# A nanobody against RraB, step by step

How does the starting design sit on its target? The target is RraB, an inhibitor of ribonuclease E, here from Alphaproteobacteria. The binder is a nanobody, and both chains are numbered sequentially.

Target sequence: MTTPAGSLPDYPDDEDGKALRNIALSGSDMSRPMVVDFAIDASSKSIALACLAAIEDAGFEGQLYQDEDDQRWAVYVAIRMIAEYDGIMRTQKILGELVADHGGTPDGWGTFGNVDGAQ

Starting nanobody: QVQLVESGGGLVQAGDSLRLACAASGIDTKGYIMGWFRQAPGKEREYIARILGSSDVTYYADSVKGRYTISRDNAKNTAYLQMNSLKPEDTANYYCAAYPPPKRDLKDGNLVYWGQGTQVTVSS

Computed backbone of the complex, before any changes:
């Protein structure tokens, strides 16, 4: 059999697994890349700037963000990747390790998916 | 009830510019990530750009970087896509999409709203 993943993975029953299940059920091809936005929370602008520098030094594309409603700071990291559970968890861990010494904390992720255009 | 309505498509010549709009109702776009996708006949839908709804934080696919600009007008609840230096290979149906900002709590999952599309045709 040449179809290595003919059915959806059995995603864990946590918040990350629920999100992946919903992305798949909405029509995304989970075997193909999509752009995933990862958020890093920072308690101040100076922490966010240090996190951004560490993220960019590691070769990731990061951007500084301040929420206009609550004035909180964040760094958003856009990564084109296959959105497998282990990959999502590893990426959050990598980003967390890059920013931990600077006071940053992973704060979730999201994506539009890669919705299949075939009918 | 959420609705995204694209407008501004049409027939243009190679090298022309065009501006698409995505007018939203049922959500406050300030609280959402807004994006643009395109789909040429017989091809898969292509992600091209997104903007965080409350800021100038943007992302662009390599195929359009430097030629396309995504923007927003929160007072009009509208996202825009400025397309410059258009090429025949940019011919596609262009879709607007929106999803809530990333948060640890994804209780309702990663729900994405889609528009119906607006056609852009670039002739040589």
């Amino acid at each position: 059999m040449t179809t290595p993943a003919g059915s959806l993975p059995d995603y864990p029953d946590d918040e990350d697994g629920k999100a992946l299940r919903n992305i798949a059920l909405s029509g995304s091809d989970m075997s193909r890349p999509m752009v995933v936005d990862f958020a890093i929370d920072a308690s101040s602008k100076s922490i966010a700037l240090a996190c951004l520098a560490a993220i960019e030094d590691a070769g990731f594309e990061g951007q500084l963000y301040q929420d206009e409603d609550d004035q909180r700071w964040a760094v958003y990291v856009a990564i084109r990747m296959i959105a497998e559970y282990d990959g999502i968890m590893r990426t959050q861990k990598i980003l967390g390790e890059l920013v931990a010494d600077h006071g940053g904390t992973p704060d979730g992720w999201g994506t539009f998916g890669n919705v299949d255009g075939a009918q | 009830q959420v609705q995204l309505v694209e407008s501004g498509g049409g027939l243009v010549q190679a090298g022309d510019s065009l501006r698409l709009a995505c007018a939203a109702s049922g959500i406050d776009t300030k609280g959402y990530i807004m994006g643009w996708f395109r789909q040429a006949p017989g091809k898969e839908r292509e992600y091209i750009a997104r903007i965080l709804g409350s800021s100038d934080v943007t992302y662009y696919a390599d195929s359009v970087k430097g030629r396309y600009t995504i923007s927003r007008d929160n007072a009009k609840n509208t996202a825009y896509l400025q397309m410059n230096s258009l090429k025949p290979e940019d011919t596609a149906n262009y879709y607007c999409a929106a999803y809530p900002p990333p948060k640890r709590d994804l209780k309702d999952g990663n729900l994405v709203y889609w528009g119906q599309g607006t056609q852009v045709t670039v002739s040589s």

In the starting model, the target's Phe112 lies among the nanobody's Ile33, Phe37, Tyr47, Arg50, Ala97, Tyr99 and Val112. Arg50 also forms a salt bridge with the target's Asp37, to which Tyr99 hydrogen-bonds. Leu52 rests on the target's Tyr65 and Tyr76, Pro102 on Tyr76 and Trp109, and Lys30 on Glu68. At the edge, Glu44 pairs with the target's Arg32. All structures and binding effects described here are computed estimates, and only experiments could confirm them. Each step tries a replacement on the best design so far.

1. What does I33V do, trimming a nonpolar side chain in the first binding loop (CDR1)? It ranks better than the starting design and is carried forward. Ile33 touches the target's Phe112, and Val33 still does. Elsewhere, the backbone of the nanobody's Arg104 gains a hydrogen bond to Asp107. A likely reading is that Phe112 needs a nonpolar neighbor here but not the larger one.

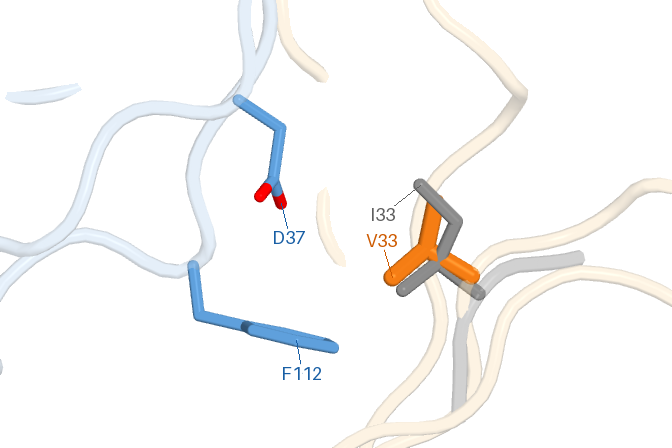
Close-up of I33V with the target's Asp37 and Phe112; the old side chain is gray, the new one orange and the target's residues blue. The close-ups each come from a single predicted structure, whose polar contacts are dashed; the text goes by what most predictions agree on, which may be fewer bonds.

2. Can an aromatic ring replace leucine in the second loop (CDR2), as in L52F? The replacement ranks about level with the best design so far, which stays unchanged. Leu52 lies against the target's Tyr65 and Tyr76; Phe52 keeps both and also reaches Asp37. The ring evidently fits, but the added contact brings no predicted gain in this background.

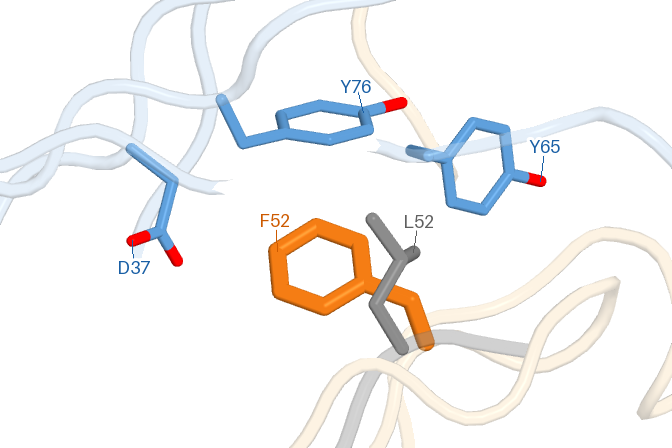
Close-up of L52F with the target's Asp37, Tyr65 and Tyr76.

3. How does K107Y fare, exchanging a charged side chain for an aromatic one in the third loop (CDR3)? It makes no real difference to the ranking, and Lys107 stays. Lysine only grazes the target's Glu15, whereas Tyr107 settles against Glu15 and Ala19. Meanwhile, a backbone-to-backbone hydrogen bond between Arg104 and the target's Asp107 disappears, which may offset the new contact.

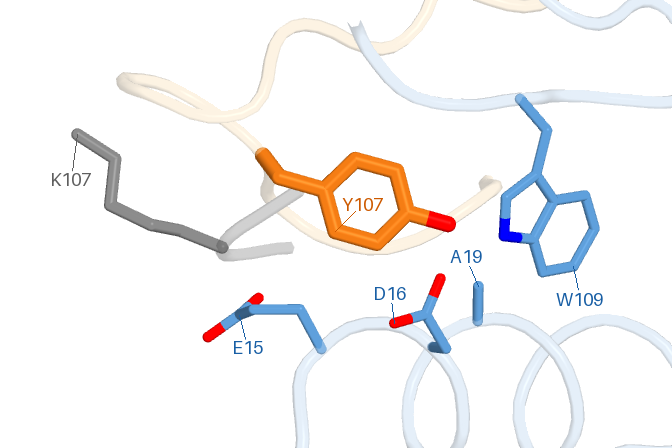
Close-up of K107Y with the target's Glu15, Asp16, Ala19 and Trp109.

4. What follows from K30W, which puts a large aromatic side chain in CDR1? The predicted effect is negative, so Lys30 is kept. Lysine touches the target's Glu68 and forms a salt bridge with Asp69. Trp30 still touches Glu68 but, having no positive charge, cannot make that salt bridge. This loss probably matters on so acidic a stretch.

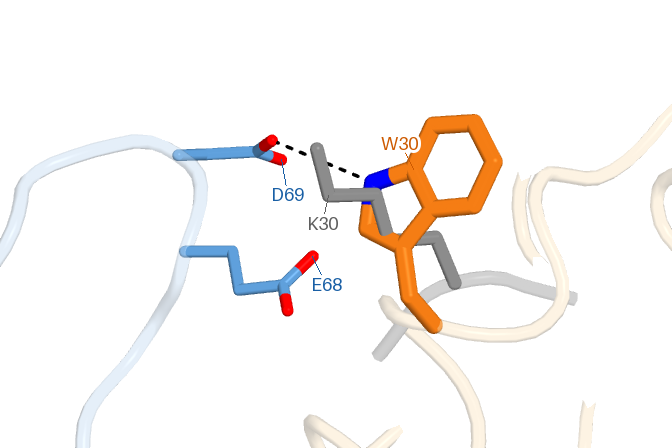
Close-up of K30W with the target's Glu68 and Asp69.

5. Does N110R, a long, positively charged replacement in CDR3, suit its surroundings? It ranks worse and is dropped. Asn110 touches the target's Ile23, Gly110 and Thr111, and its side chain hydrogen-bonds to the backbone of Thr111. Arg110 turns instead to Ala19 and Trp109, bonding to the backbone of Trp109. Arginine is probably too long to keep asparagine's contacts, and Tyr99 also loses its bond to the backbone of Gly110.

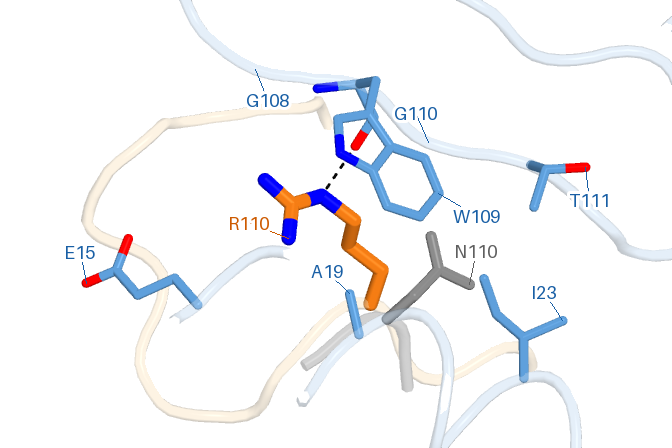
Close-up of N110R with the target's Glu15, Ala19, Ile23, Gly108, Trp109, Gly110 and Thr111.

6. What if L52F returns together with Y99F, which removes a hydroxyl group in CDR3? The pair ranks worse, and neither replacement is kept. Phe99 still lies against the target's Gly110, Thr111 and Phe112, but the hydrogen bonds from Tyr99 to Asp37 and to the backbone of Gly110 are gone. Since L52F alone ranks about level in this same background, the loss points to Y99F, probably through the missing hydroxyl.

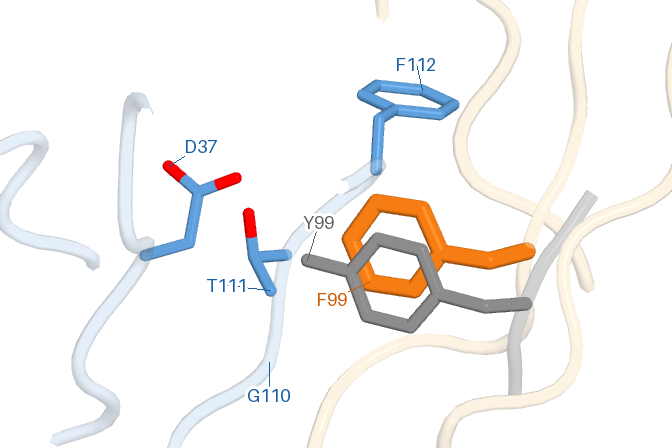
Close-up of Y99F with the target's Asp37, Gly110, Thr111 and Phe112.

7. How much depends on the charge at position 50 of CDR2, which R50S removes? The replacement ranks far worse, and Arg50 stays. Arginine forms a salt bridge with the target's Asp37 and lies against Phe112. With Ser50, the modelling settles on no reliable placement, so the new contacts cannot be read. Serine is short and uncharged, so losing the partner for Asp37 is the likeliest cause.

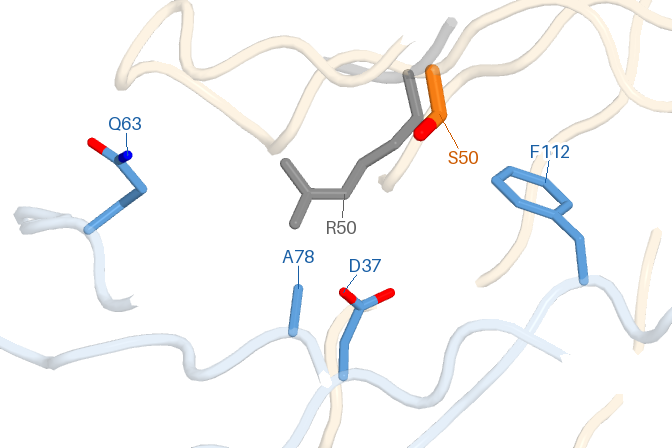
Close-up of R50S with the target's Asp37, Gln63, Ala78 and Phe112.

8. Would a negative charge at position 110 do what asparagine does, as N110D asks? This one ranks worse too, and Asn110 remains. Asp110 leaves the target's Ile23, Gly110 and Thr111 for Ala19 and Asn22, hydrogen-bonding to Asn22. The bond to the backbone of Thr111 is lost, as it is with N110R. Neutral asparagine seems to suit this spot better than either charged side chain.

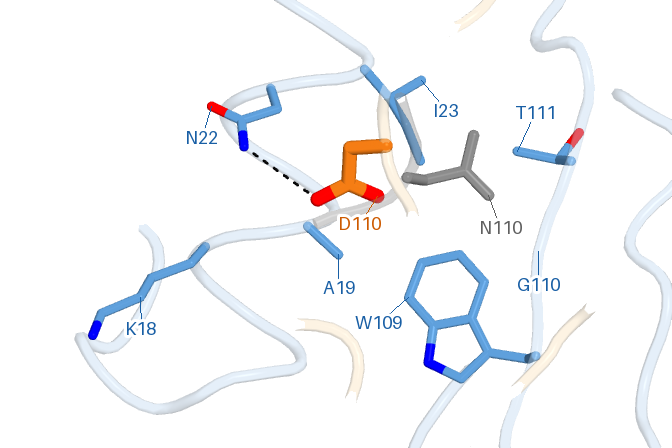
Close-up of N110D with the target's Lys18, Ala19, Asn22, Ile23, Trp109, Gly110 and Thr111.

9. What does P101I change in CDR3, where a proline gives way to a larger nonpolar side chain? The predicted effect is positive, and Ile101 joins Val33 in the best design so far. Pro101 merely brushes the target's Tyr76, while Ile101 lies firmly against it. The backbone of the neighboring Pro102 also gains a hydrogen bond to Tyr76. Greater nonpolar contact with the tyrosine ring is a plausible reason.

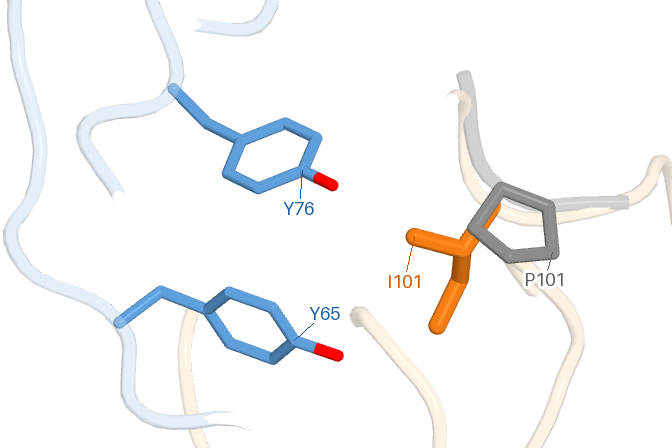
Close-up of P101I with the target's Tyr65 and Tyr76.

10. And the next proline along: can P102H put a polar ring in its place? It ranks worse, so Pro102 is retained. Proline touches the target's Tyr76, Gly108 and Trp109, and its backbone bonds to Tyr76. His102 hydrogen-bonds to Tyr76 and Asp107 but touches neither Gly108 nor Trp109. The new polar bonds apparently do not make up for the lost contact; farther away, the salt bridge from Glu44 to Arg32 also vanishes.

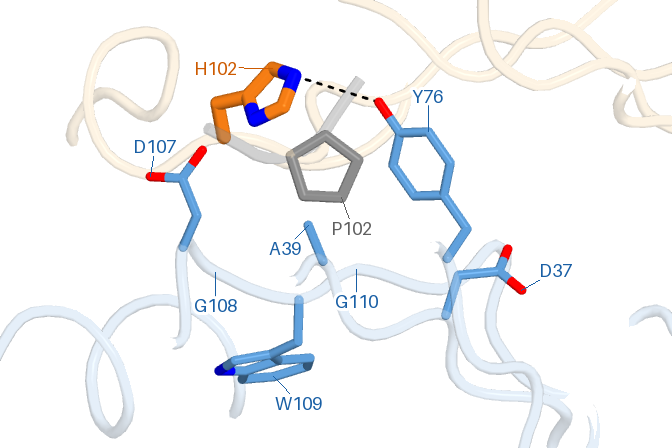
Close-up of P102H with the target's Asp37, Ala39, Tyr76, Asp107, Gly108, Trp109 and Gly110.

11. What comes of S54G and K107Y together, one removing a small polar side chain in CDR2, the other revisiting CDR3? The pair ranks better, and both are carried forward. Yet the contacts hardly explain it: position 54 only grazes the target's Tyr65, Gln66, Asp67 and Glu68 before and after, and position 107 has no steady contact either way. Gln39 gains a hydrogen bond to Asp116. K107Y alone ranked level in an earlier background, but S54G is never tried alone, so the credit stays shared.

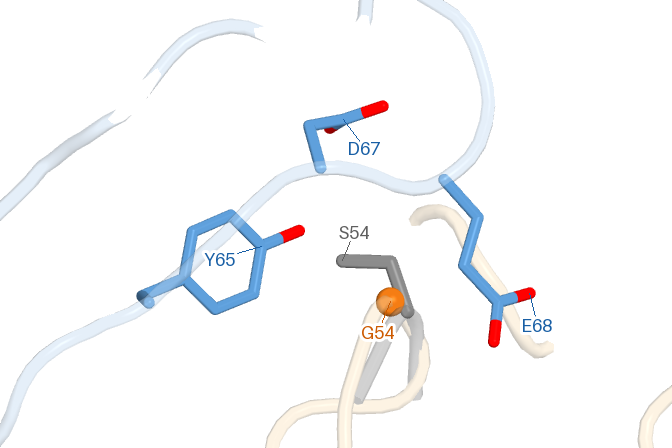
Close-up of S54G with the target's Tyr65, Asp67 and Glu68.

12. Is there room for a long side chain at position 35 of CDR1, where G35M places one? The replacement ranks far worse, and Gly35 stays. Glycine barely meets the target's Phe112; Met35 lies against it, but Val33 loses its own contact there. Tyr59 also lets go of Ala78. The likely problem is size, with methionine crowding a place that glycine leaves open.

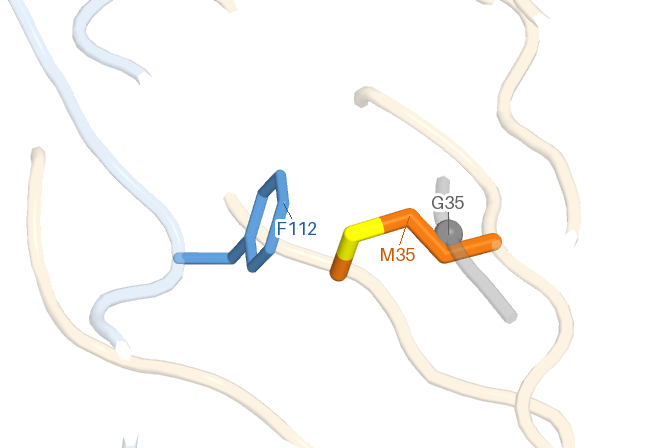
Close-up of G35M with the target's Phe112.

13. What does a negative charge do between the tyrosines, as in L52E? It ranks far worse, and Leu52 holds its place. Leucine touches the target's Tyr65 and Tyr76, whereas Glu52 keeps only Tyr76. Tyr99 also loses its bond to the backbone of Gly110. A charged side chain is probably a poor exchange for a nonpolar one against these rings.

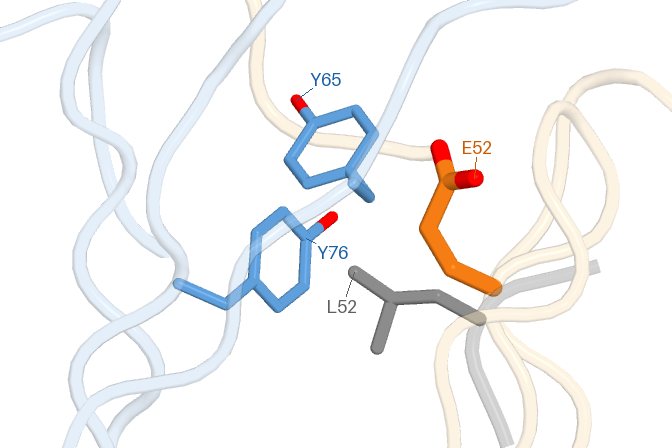
Close-up of L52E with the target's Tyr65 and Tyr76.

14. Does L52F behave differently now that Ile101, Gly54 and Tyr107 are in place? This time it ranks better and is carried forward. Phe52 again touches the target's Asp37 as well as Tyr65 and Tyr76, and Asn74 gains a hydrogen bond to Glu68. Other contacts disappear, including those of Tyr47 with Val35 and Phe112. The broad aromatic ring may help, but the contacts do not show why it counts here and not before.

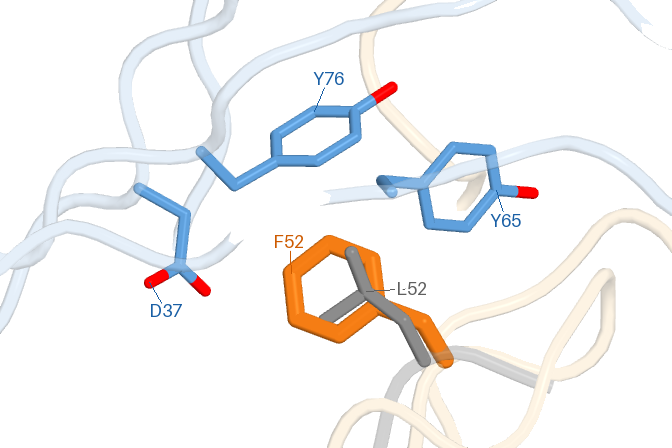
Close-up of L52F in the later background with the target's Asp37, Tyr65 and Tyr76.

15. Could a smaller nonpolar side chain serve as well at this position, as F52V tests? It ranks far worse, so Phe52 stays. Val52 still touches the target's Tyr65 and Tyr76 but no longer reaches Asp37. Nearby, Gly54 loses a backbone-to-backbone hydrogen bond with Glu68, and Tyr59 loses its bond to the backbone of Tyr76. Valine is probably too small to fill the space the ring occupies.

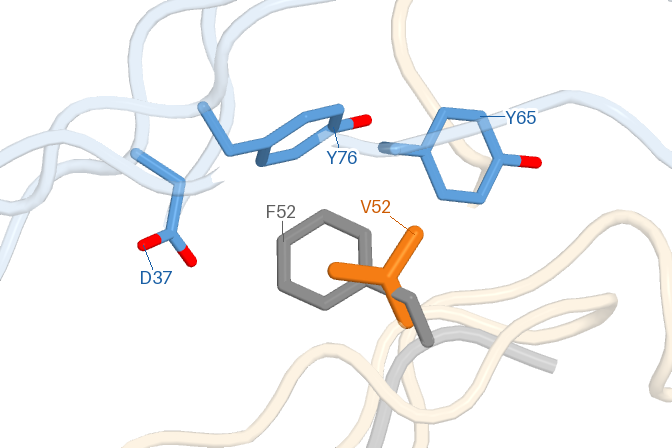
Close-up of F52V with the target's Asp37, Tyr65 and Tyr76.

16. What happens when I101R brings a positive charge toward the acidic stretch? The ranking is essentially unchanged, and Ile101 is kept. Isoleucine touches only the target's Tyr76; Arg101 touches Tyr65 and Tyr76, hydrogen-bonds to both and forms a salt bridge with Asp67. The contacts look richer, yet they bring no predicted gain, and the model does not show why.

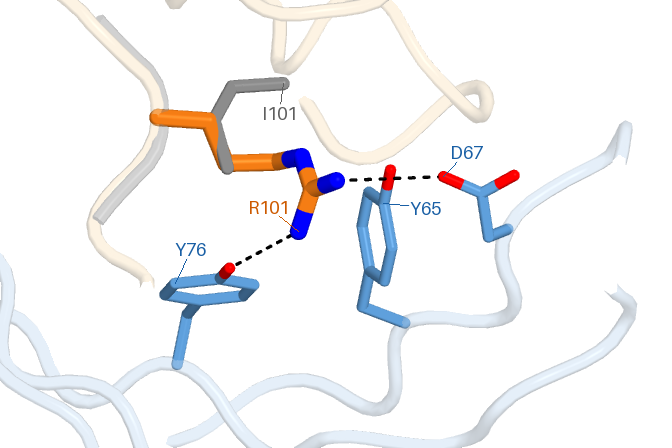
Close-up of I101R with the target's Tyr65, Asp67 and Tyr76.

Which design ends up best? It is the one carrying I33V, L52F, S54G, P101I and K107Y, and it ranks far better than the starting design.

Final nanobody: QVQLVESGGGLVQAGDSLRLACAASGIDTKGYVMGWFRQAPGKEREYIARIFGGSDVTYYADSVKGRYTISRDNAKNTAYLQMNSLKPEDTANYYCAAYPIPKRDLYDGNLVYWGQGTQVTVSS

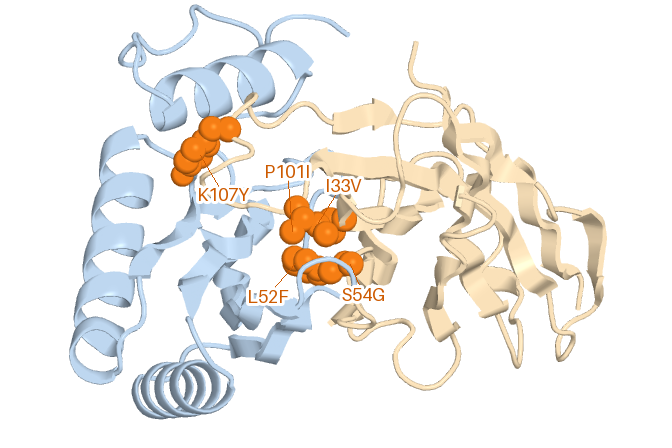
The whole final complex, with the target pale blue, the nanobody pale orange and the side chains that differ from the start shown as orange spheres.

What does this target want from a binder? The predictions favor a nonpolar surface around its Phe112, with a modest side chain such as valine at position 33 and glycine kept at 35. Beside it, Asp37 calls for a positive charge, supplied by Arg50, and probably for the hydroxyl of Tyr99, though that replacement was tried only alongside another.

Tyr65 and Tyr76 favor a broad nonpolar side chain at position 52: phenylalanine in the final background, not valine, and not glutamate in place of leucine. Isoleucine at 101 improves on proline, with arginine a near equal, while position 102 favors proline over histidine. The acidic stretch around Glu68 and Asp69 favors lysine over tryptophan at 30. Near Thr111, position 110 favors neutral asparagine over arginine or aspartate. Glycine at 54 and tyrosine at 107 are favored as a pair, without a clear reason from their contacts.

The main things to avoid are losing the charge that faces Asp37, crowding position 35, and putting a negative charge against the tyrosines. A new hydrogen bond or salt bridge is no guarantee of a better predicted rank if it costs a good fit elsewhere.